Notebook: nanobody variants against the putative mRNA interferase YoeB from Flammeovirga

Target, putative mRNA interferase YoeB from Flammeovirga: MNFKTTATFDKGYKILKKKNRKSDMDKIKELIQDISINGLLCCKGSPEALKNNLSGYYSRRINKKDRLVYYVDGDDIYLYSCFGHY

First parent sequence, a nanobody, numbered sequentially along the chain shown: EVQLVESGGGLVQPGGSLRLSCVGSGRIDINYYMGWYRQAPGQEPEFLARISGFGNTKYADSVKGRFTISRDLAKSTVYLQMDYLKPEDTAVYYCNAYDFLEKENAWGQGTQVTVSS

Predicted structure:
Amino acid sequence: MNFKTTATFDKGYKILKKKNRKSDMDKIKELIQDISINGLLCCKGSPEALKNNLSGYYSRRINKKDRLVYYVDGDDIYLYSCFGHY
Amino acid sequence: EVQLVESGGGLVQPGGSLRLSCVGSGRIDINYYMGWYRQAPGQEPEFLARISGFGNTKYADSVKGRFTISRDLAKSTVYLQMDYLKPEDTAVYYCNAYDFLEKENAWGQGTQVTVSS
């Protein structure tokens, strides 16, 4: 299992960094570690499988407004977004 | 950022073994991919092996089955065990740390490995 990022995620992560949102960046690392240990739908950040036009995506809560959205492609987990709420 | 120091290089006979170490300064969190590359004179750098913060490994075909990457998170150290060494393994070996969140690389200064009778 390998983690990769998308352009959307990278853009959002740069915004968090520019705004000095260290606690949110640390939360992202915590969620990534939890995904690696416990899988896609357990345990931290209220994980859920998204539906409808976001079927195949998963989300976890970073803070009140922002979500970590991710999906699996082969042996890779892609971090799709970390800024905003779908 | 992270500073990397390689060690363990040297002269070894064909068929022998060496273990390279790479120690990182500062904290190497789970968002780092640690890896080994080598470069012989006049050649392009060659990827050898990579290990994620979660222990997932990848190897170049040229070394698969002979080289093993491992890491000790508590010591911020990554290792390359090299077995069945051949003269064509002679090169400078470099440690790399890639932060996949920040998109930043750190490189060591390299350690010489010479395989010769």
């Amino acid at each position: 299992m390998n983690f990769k990022t998308t352009a959307t995620f990278d853009k959002g992560y740069k915004i968090l960094k520019k705004k000095n949102r260290k606690s949110d960046m640390d939360k992202i690392k915590e969620l990534i570690q939890d995904i690696s240990i416990n899988g896609l739908l357990c345990c931290k950040g209220s994980p859920e499988a998204l539906k409808n036009n976001l079927s195949g995506y998963y989300s976890r809560r970073i803070n009140k407004k922002d979500r970590l959205v991710y999906y699996v492609d082969g042996d890779d987990i892609y971090l799709y977004s970390c800024f905003g709420h779908y | 950022e992270v500073q990397l120091v390689e060690s363990g290089g040297g002269l070894v006979q064909p068929g022998g073994s060496l273990r390279l170490s790479c120690v990182g300064s500062g904290r190497i969190d789970i968002n780092y991919y640690m890896g080994w590359y080598r470069q012989a004179p006049g050649q392009e750098p060659e990827f050898l092996a990579r290990i994620s913060g979660f222990g997932n490994t990848k190897y170049a075909d040229s070394v698969k089955g002979r080289f093993t990457i491992s890491r000790d998170l508590a010591k911020s150290t990554v290792y390359l065990q090299m077995d069945y060494l051949k003269p064509e393994d002679t090169a400078v070996y470099y440690c790399n740390a890639y932060d996949f969140l920040e998109k930043e690389n750190a490189w060591g200064q390299g350690t010489q490995v010479t395989v010769s009778s």

The structures below are predicted, and the calls on likely binding are computed from scores of those predicted interfaces; nothing was measured.

1. The first variant carried L101V + K103N, both in CDR3. It was far less likely to bind, by the model, and the parent sequence stood. In the parent, L101 lay against F9, Y13, K29 and I32 of the target, while K103 hydrogen-bonded to T5 and formed a salt bridge with D10. The variant gave no placement firm enough to read new contacts from. One possible reason is that valine, shorter than leucine, filled the space beside those helix residues less well.

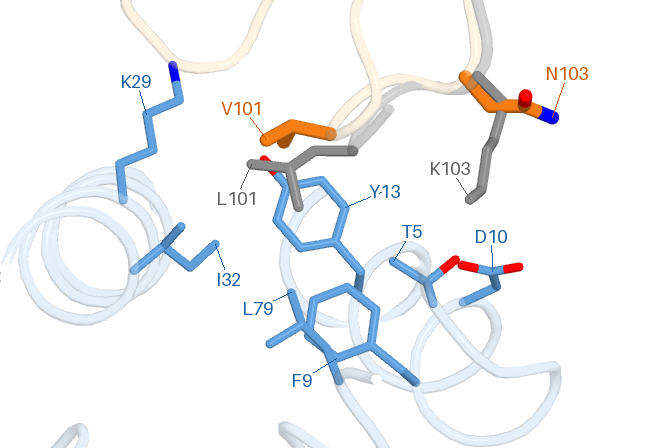
Close-up of L101V + K103N, the variant laid onto the earlier design's pose, with the old side chains in gray, the new ones in orange and target residues including F9, D10, Y13 and I32 in blue. In every panel, a dashed line is a polar contact in that particular model; the discussion ignores those that don't recur across predictions.

2. N31Y + L101R paired a CDR1 mutation with one in CDR3. By the model this variant was also far less likely to bind than the parent sequence, which was kept. N31 had rested on the target's K29, and L101 had its place among F9, Y13, K29 and I32. The predicted complex was too uncertain to show what replaced them. Arginine probably suited the 101 position poorly, being charged where leucine had met largely greasy neighbors and a lysine of like charge.

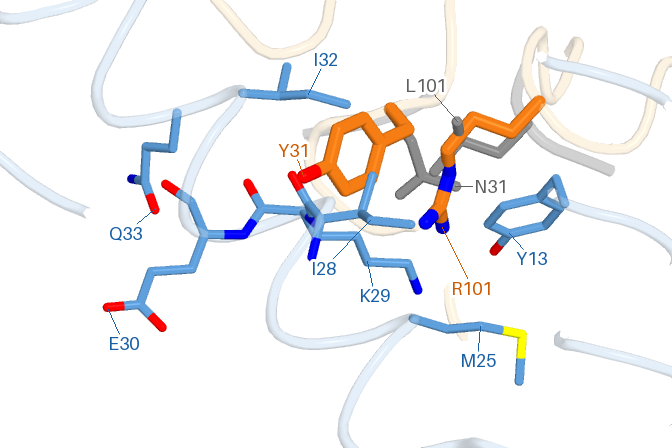
Close-up of N31Y + L101R, the variant laid onto the earlier design's pose, with target residues including Y13, K29, I32 and Q33.

3. The next variant combined I30L in CDR1 with G53S + N56S in CDR2. It was more likely to bind, by the model, and became the parent sequence. L30 now touched only Q33, where I30 had also met K29 and I32. S53 grazed F3, which G53 had not reached steadily. S56 kept the side-chain hydrogen bond to the backbone of M1, and S52 gained one like it. F54 picked up M1 and N2 but let go of I32, and the salt bridge from D29 to K29 disappeared. The added serine hydrogen bond may have helped, though the three mutations cannot be separated.

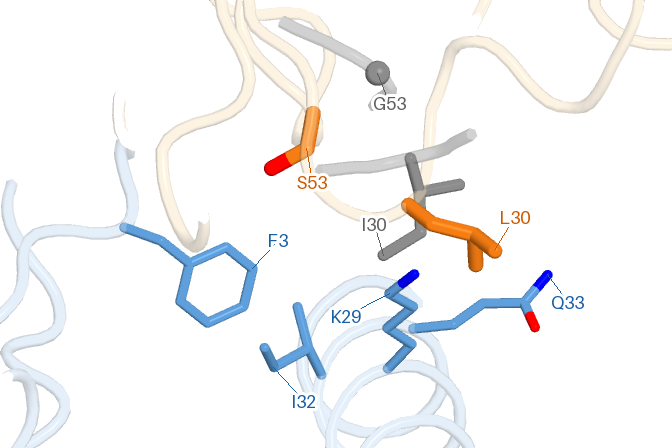
Close-up of I30L + G53S, with the target's F3, K29, I32 and Q33.

4. S53R + S56P changed two CDR2 positions of the new parent sequence. The outcome was a variant less likely to bind, by the model, so both mutations were dropped. R53 found no lasting partner on the target. P56 lay against M1, but the hydrogen bond from S56 to the backbone of M1 was gone, as was the one from S52. N31 and F54 also lost contacts, while D29 regained its salt bridge with K29. A likely factor is that proline's side chain cannot hydrogen-bond as serine's can.

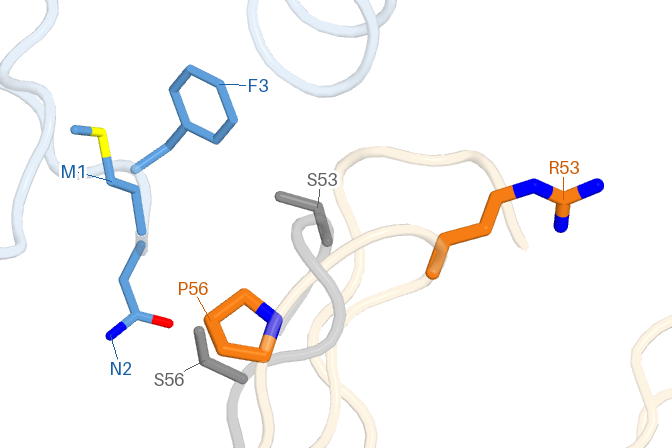
Close-up of S53R + S56P, with the target's M1, N2 and F3.

5. N31Y came back, this time beside E102D in CDR3. This variant was far more likely to bind, by the model, and it replaced the parent sequence. The binder shifted on the target. D102 kept the hydrogen bond to Y13 and the salt bridge with K17, and added a salt bridge with K29. The backbones of Y31 and D29 each hydrogen-bonded to Q33, and R27 paired with E30, though D29 now sat near E30 with the same negative charge. Bonds from Y33 to F3 and from S52 to M1 were given up. Aspartate's negative charge between two lysines fits the result, but N31Y may have contributed too.

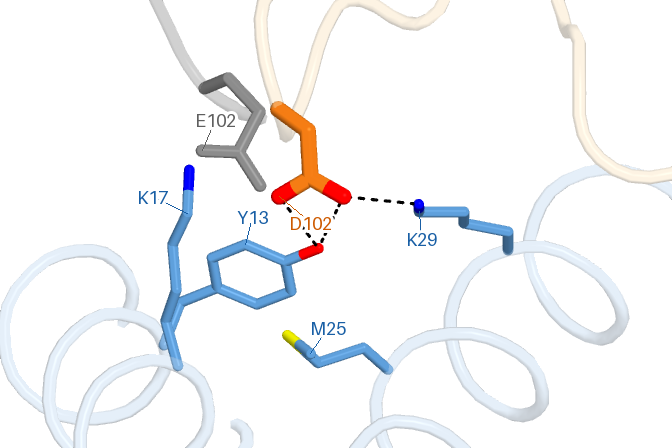
Close-up of E102D, with the target's Y13, K17, M25 and K29.

6. Y31F + D99A altered CDR1 and CDR3 together. The variant was far less likely to bind, by the model, and the parent sequence was retained. D99 had held a salt bridge with K29; A99 made no steady contact. F31 lay on K29 and I32, but the backbone hydrogen bonds from positions 29 and 31 to Q33 were lost, along with the pairing of R27 with E30. New hydrogen bonds from Y33, S52 and K103 did not make up for this in the prediction. The plainest inference is that uncharged alanine could not answer the lysine's charge.

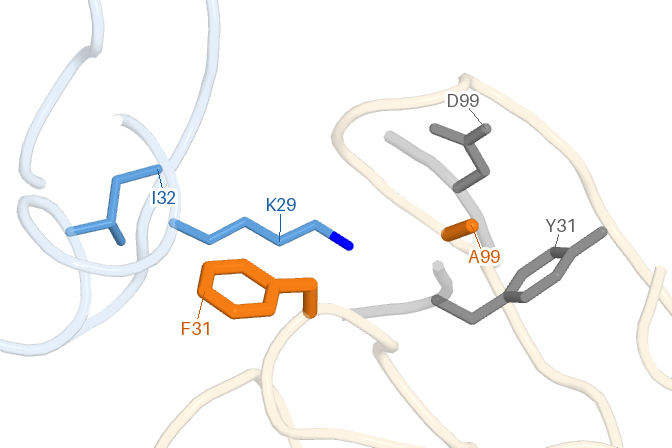
Close-up of Y31F + D99A, the old binder laid onto the new pose, with the target's K29 and I32.

7. L30I + F100I + D102L touched CDR1 once and CDR3 twice. Once more the variant was far less likely to bind, by the model, and the parent sequence did not change. L102 still lay against Y13 and K17, but the hydrogen bond to Y13 and the salt bridges with K17 and K29 had vanished. I100 kept F3 and lost I32, while I30 moved from D26 and K29 to F3 and I32. The R27 pairing with E30 went as well. Leucine's lack of charge beside two lysines probably counted against it, though the three mutations came as a set.

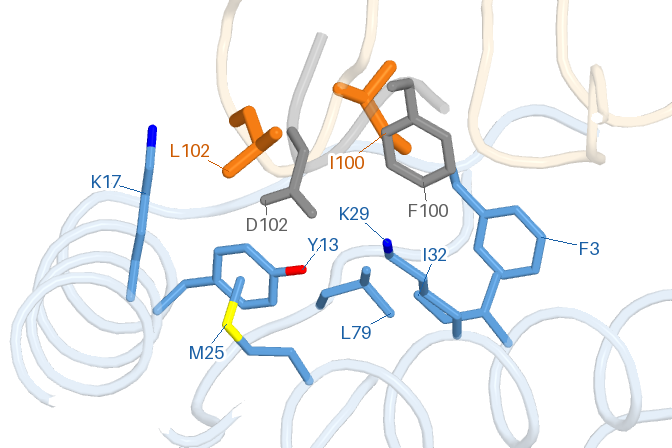
Close-up of F100I + D102L, with target residues including F3, Y13, K17 and K29.

8. I28L in CDR1 was joined to L101F in CDR3. The model rated this variant far less likely to bind, and neither mutation was carried forward. I28 had only brushed Q33, whereas L101 was in contact with F9, Y13, K29 and I32. No dependable arrangement emerged for the variant, so its contacts remain unknown. Phenylalanine is greasy like leucine but bulkier, and may have been too large for the space.

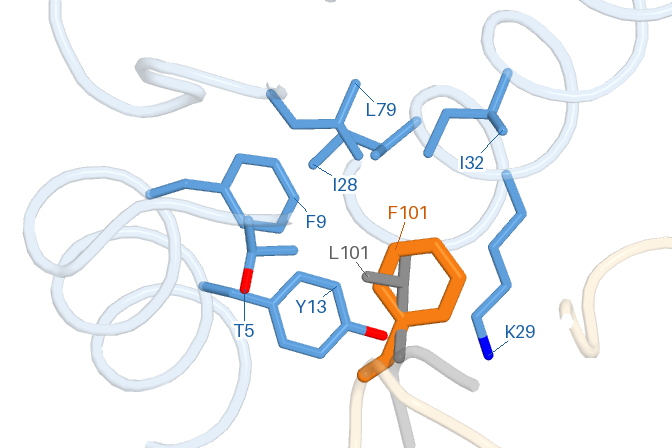
Close-up of L101F, with target residues including F9, Y13, K29 and I32.

9. L30F + S53G put a ring into CDR1 and returned CDR2 position 53 to glycine. The variant was less likely to bind, by the model, and the parent sequence stayed. F30 covered K29, I32 and Q33, where L30 had met D26 and K29. G53 made no steady contact, while S53 had hydrogen-bonded to Q33. The pose moved, losing the R27 pairing with E30 and the backbone hydrogen bond from D29 to Q33. Glycine has no side chain to replace serine's bond, which may be part of the loss; F30's share is unknown.

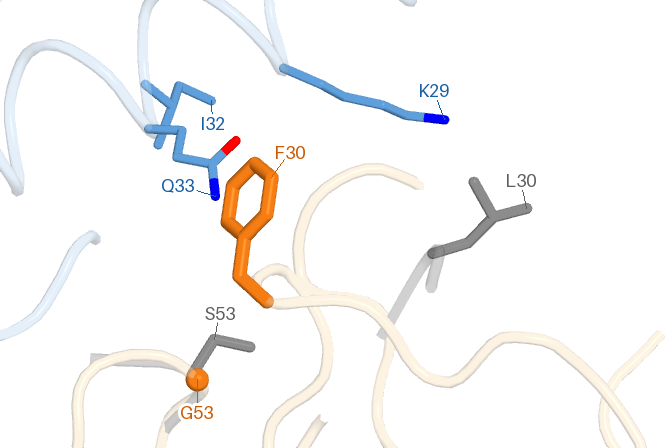
Close-up of L30F + S53G, the old binder laid onto the new pose, with the target's K29, I32 and Q33.

10. Y33F + F100Y took a hydroxyl from CDR1 and added one in CDR3. This made the variant far less likely to bind, by the model, and the parent sequence was kept. Y33 had made only light contact with N2, but F100 had lain against F3 and I32. The variant had no pose reliable enough to compare. Tyrosine's polar hydroxyl may have been unwelcome beside those two greasy residues.

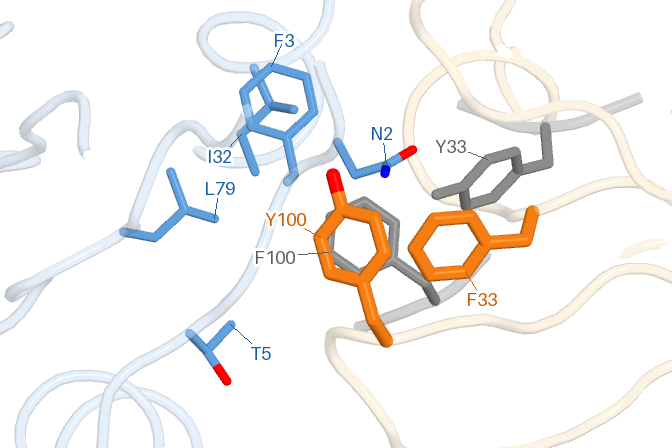
Close-up of Y33F + F100Y, with target residues including N2, F3 and I32.

11. I28K + F54N changed one position in CDR1 and one in CDR2. The variant came out far less likely to bind, by the model, and was set aside. K28 had no steady partner. N54 still touched M1 and S36, just as F54 had, so the direct contacts do not account for the size of the drop. Elsewhere, R27 lost its salt bridge with E30 and D29 its backbone hydrogen bond to Q33, while Y33 and K103 gained hydrogen bonds. Asparagine's smaller, polar side chain may simply have offered less greasy surface than phenylalanine's.

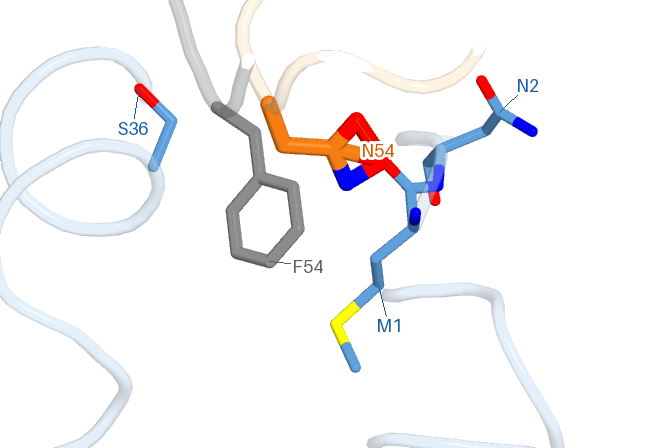
Close-up of F54N, with the target's M1, N2 and S36.

12. Y32H in CDR1 was combined with K103R in CDR3. The variant was more likely to bind, by the model, and both mutations entered the parent sequence. H32 rested on F3 as Y32 had, and position 103 made no steady contact before or after. F54 gained N2, yet the backbone hydrogen bonds from D29 and Y31 to Q33 were lost. These contacts do not explain the improvement, nor do they show which mutation mattered.

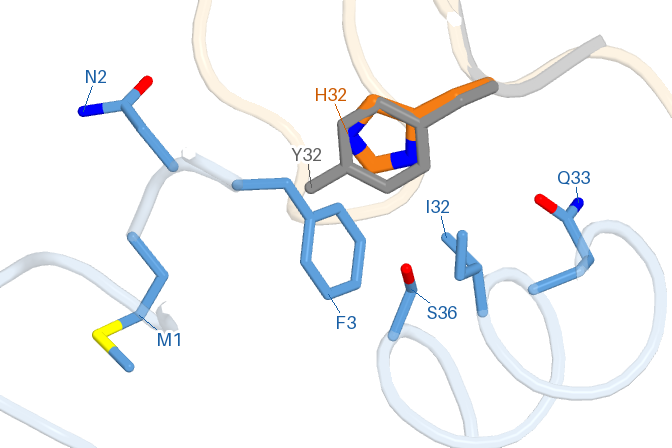
Close-up of Y32H, with target residues including N2, F3, I32 and Q33.

13. D29Y + L30D + L101F spanned CDR1 and CDR3. By the model the variant was far less likely to bind than the new parent sequence, which held its place. D29 had sat uneasily near the like-charged E30, L30 had lain on D26 and K29, and L101 on F9, Y13 and I32. The prediction was too unsure to show where the new residues went. Removing the clash of charge at 29 did not rescue this combination, perhaps because D30 would place another negative charge near D26.

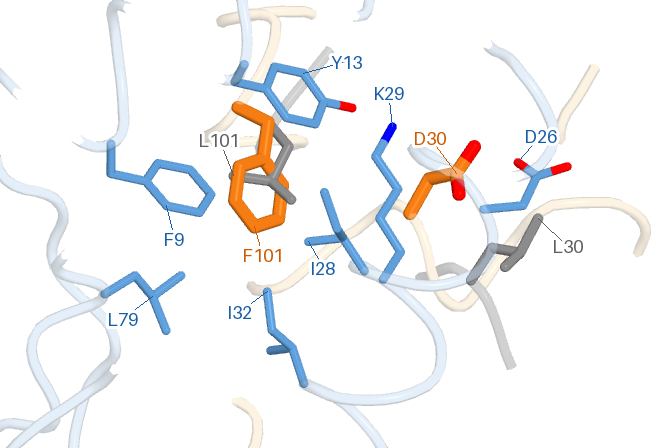
Close-up of L30D + L101F, with target residues including F9, Y13, D26 and K29.

14. L30M + S53E + F54Y changed one CDR1 and two CDR2 residues. The result was a variant far less likely to bind, by the model, and the parent sequence went on unchanged. S53 had hydrogen-bonded to Q33, and F54 had reached M1, N2, F3, S36 and I77. No new contacts could be read with confidence. The hydroxyl that tyrosine adds may have fitted badly among F54's greasy neighbors, but the other two mutations could equally have done harm.

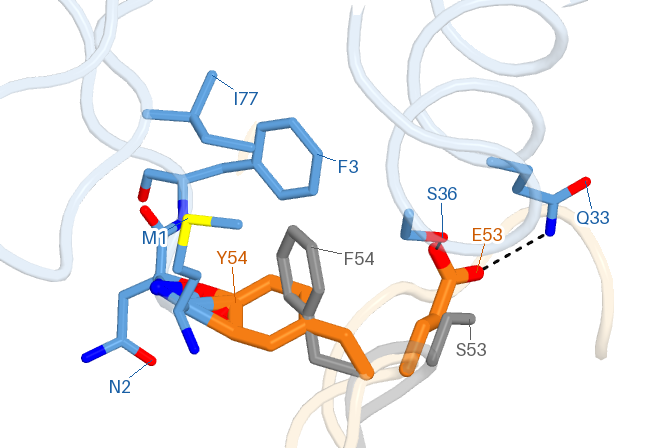
Close-up of S53E + F54Y, with target residues including M1, F3, Q33 and I77.

15. D99N + D102G removed two acids from CDR3. Without them the variant was far less likely to bind, by the model, and the parent sequence remained. D99 had formed a salt bridge with K29, and D102 had bridged K17 and K29 while hydrogen-bonding to Y13. The variant settled into no trustworthy pose. Losing both negative charges opposite the helix lysines is a reasonable explanation, though the two positions were not tested apart.

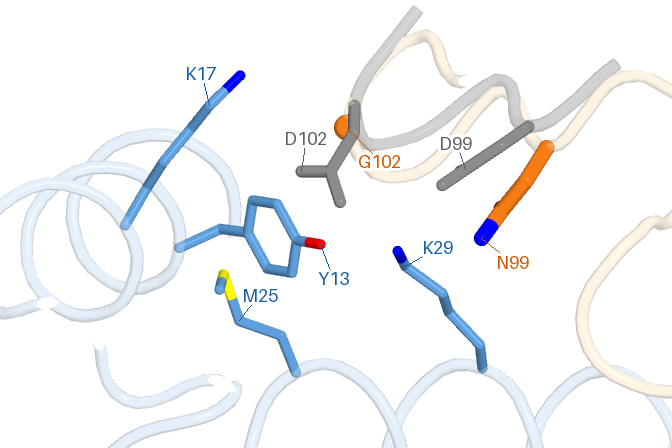
Close-up of D99N + D102G, the variant laid onto the earlier design's pose, with the target's Y13, K17, M25 and K29.

16. S53G + D102E restored the starting residues at both positions. The variant was far less likely to bind, by the model, and the mutations were discarded. S53's hydrogen bond to Q33 and D102's links to Y13, K17 and K29 could not be traced in the uncertain new prediction. Glutamate keeps the negative charge but is longer than aspartate, so acid length may matter here; the loss of serine may matter as well.

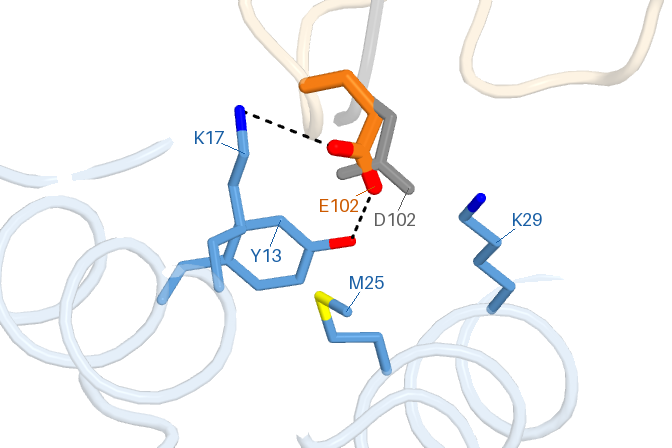
Close-up of D102E, with the target's Y13, K17, M25 and K29.

17. L30W + Y31N + F54Q altered two CDR1 positions and one in CDR2. The variant was far less likely to bind, by the model, leaving the parent sequence in place. Y31 had barely met Q33 by then, while L30 had lain on D26 and K29, and F54 across M1, N2, F3, S36 and I77. What the new side chains did is unclear, for want of a firm pose. Polar glutamine was probably a weak substitute for phenylalanine beside M1, F3 and I77.

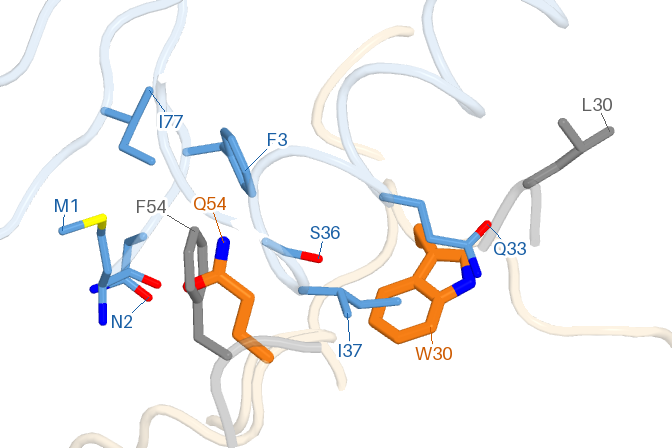
Close-up of L30W + F54Q, with target residues including M1, F3, Q33 and I77.

18. L101Y + D102E changed neighboring CDR3 residues. This variant, too, was far less likely to bind, by the model, and the parent sequence was not replaced. L101 had touched F9, Y13 and I32, and D102 had engaged Y13, K17 and K29. Their replacements had no confidently predicted position. Tyrosine is both bulkier and more polar than leucine, which may have suited the greasy part of this site poorly.

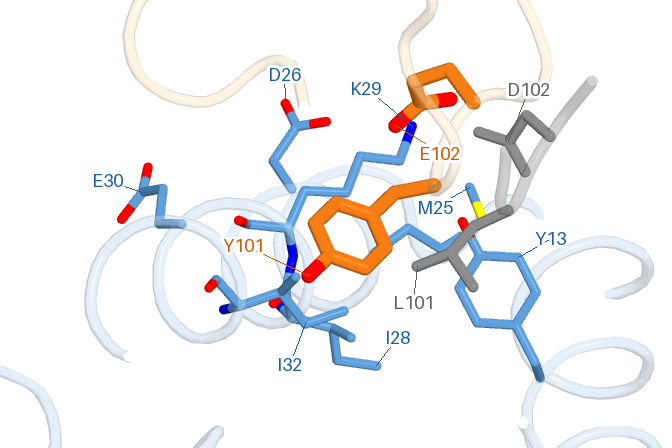
Close-up of L101Y + D102E, the variant laid onto the earlier design's pose, with target residues including Y13, K29, E30 and I32.

The best design of the run was the parent sequence formed in trial 12, carrying I30L + N31Y + Y32H + G53S + N56S + E102D + K103R. By the model it was far more likely to bind than the first parent sequence; whether it really binds is unknown. Final sequence: EVQLVESGGGLVQPGGSLRLSCVGSGRIDLYHYMGWYRQAPGQEPEFLARISSFGSTKYADSVKGRFTISRDLAKSTVYLQMDYLKPEDTAVYYCNAYDFLDRENAWGQGTQVTVSS

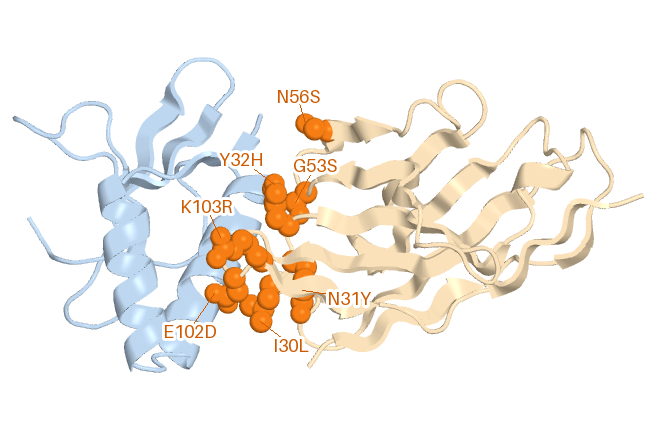
The whole final complex, with the target in pale blue, the binder in pale orange and the side chains that differ from the start as orange spheres.

What this target wants from a binder, as far as the predictions go, is negative charge for its helix lysines and greasy side chains of the right size around them. At 102 they favor aspartate, which faces K17, K29 and Y13; leucine, glycine and a return to glutamate all came with large drops. Aspartate is also favored at 99, opposite K29, since alanine and asparagine fared badly there. None of these mutations was tried alone.

For the greasy contacts, the predictions favor leucine at 101, against F9, Y13 and I32. Valine, arginine, phenylalanine and tyrosine all appeared in much poorer variants, always with company. Phenylalanine is favored at 100, near F3, over isoleucine or tyrosine, and at 54, near M1, F3 and I77, over asparagine, tyrosine or glutamine.

The remaining lessons are softer. Serine at 53 can hydrogen-bond to Q33, and variants with glycine, arginine or glutamate there did worse. Serine at 56 was part of an improvement, while proline was part of a setback. Leucine at 30 outlasted isoleucine, phenylalanine, aspartate, methionine and tryptophan, but never in a clean comparison. Tyrosine at 31 belonged to one very poor variant and one very good one, so its worth depends on its partners or is simply unresolved. Histidine at 32 and arginine at 103 arrived together, without a clear reason in the contacts. R27, never mutated, is worth keeping for its predicted salt bridge with E30, which was missing from several weaker variants.

The things to avoid are losing the acids that face K17 and K29, changing the size or polarity of the side chain at 101, and putting polar groups in place of the phenylalanines at 54 and 100. Testing these mutations one at a time would show which of them truly carry the effect.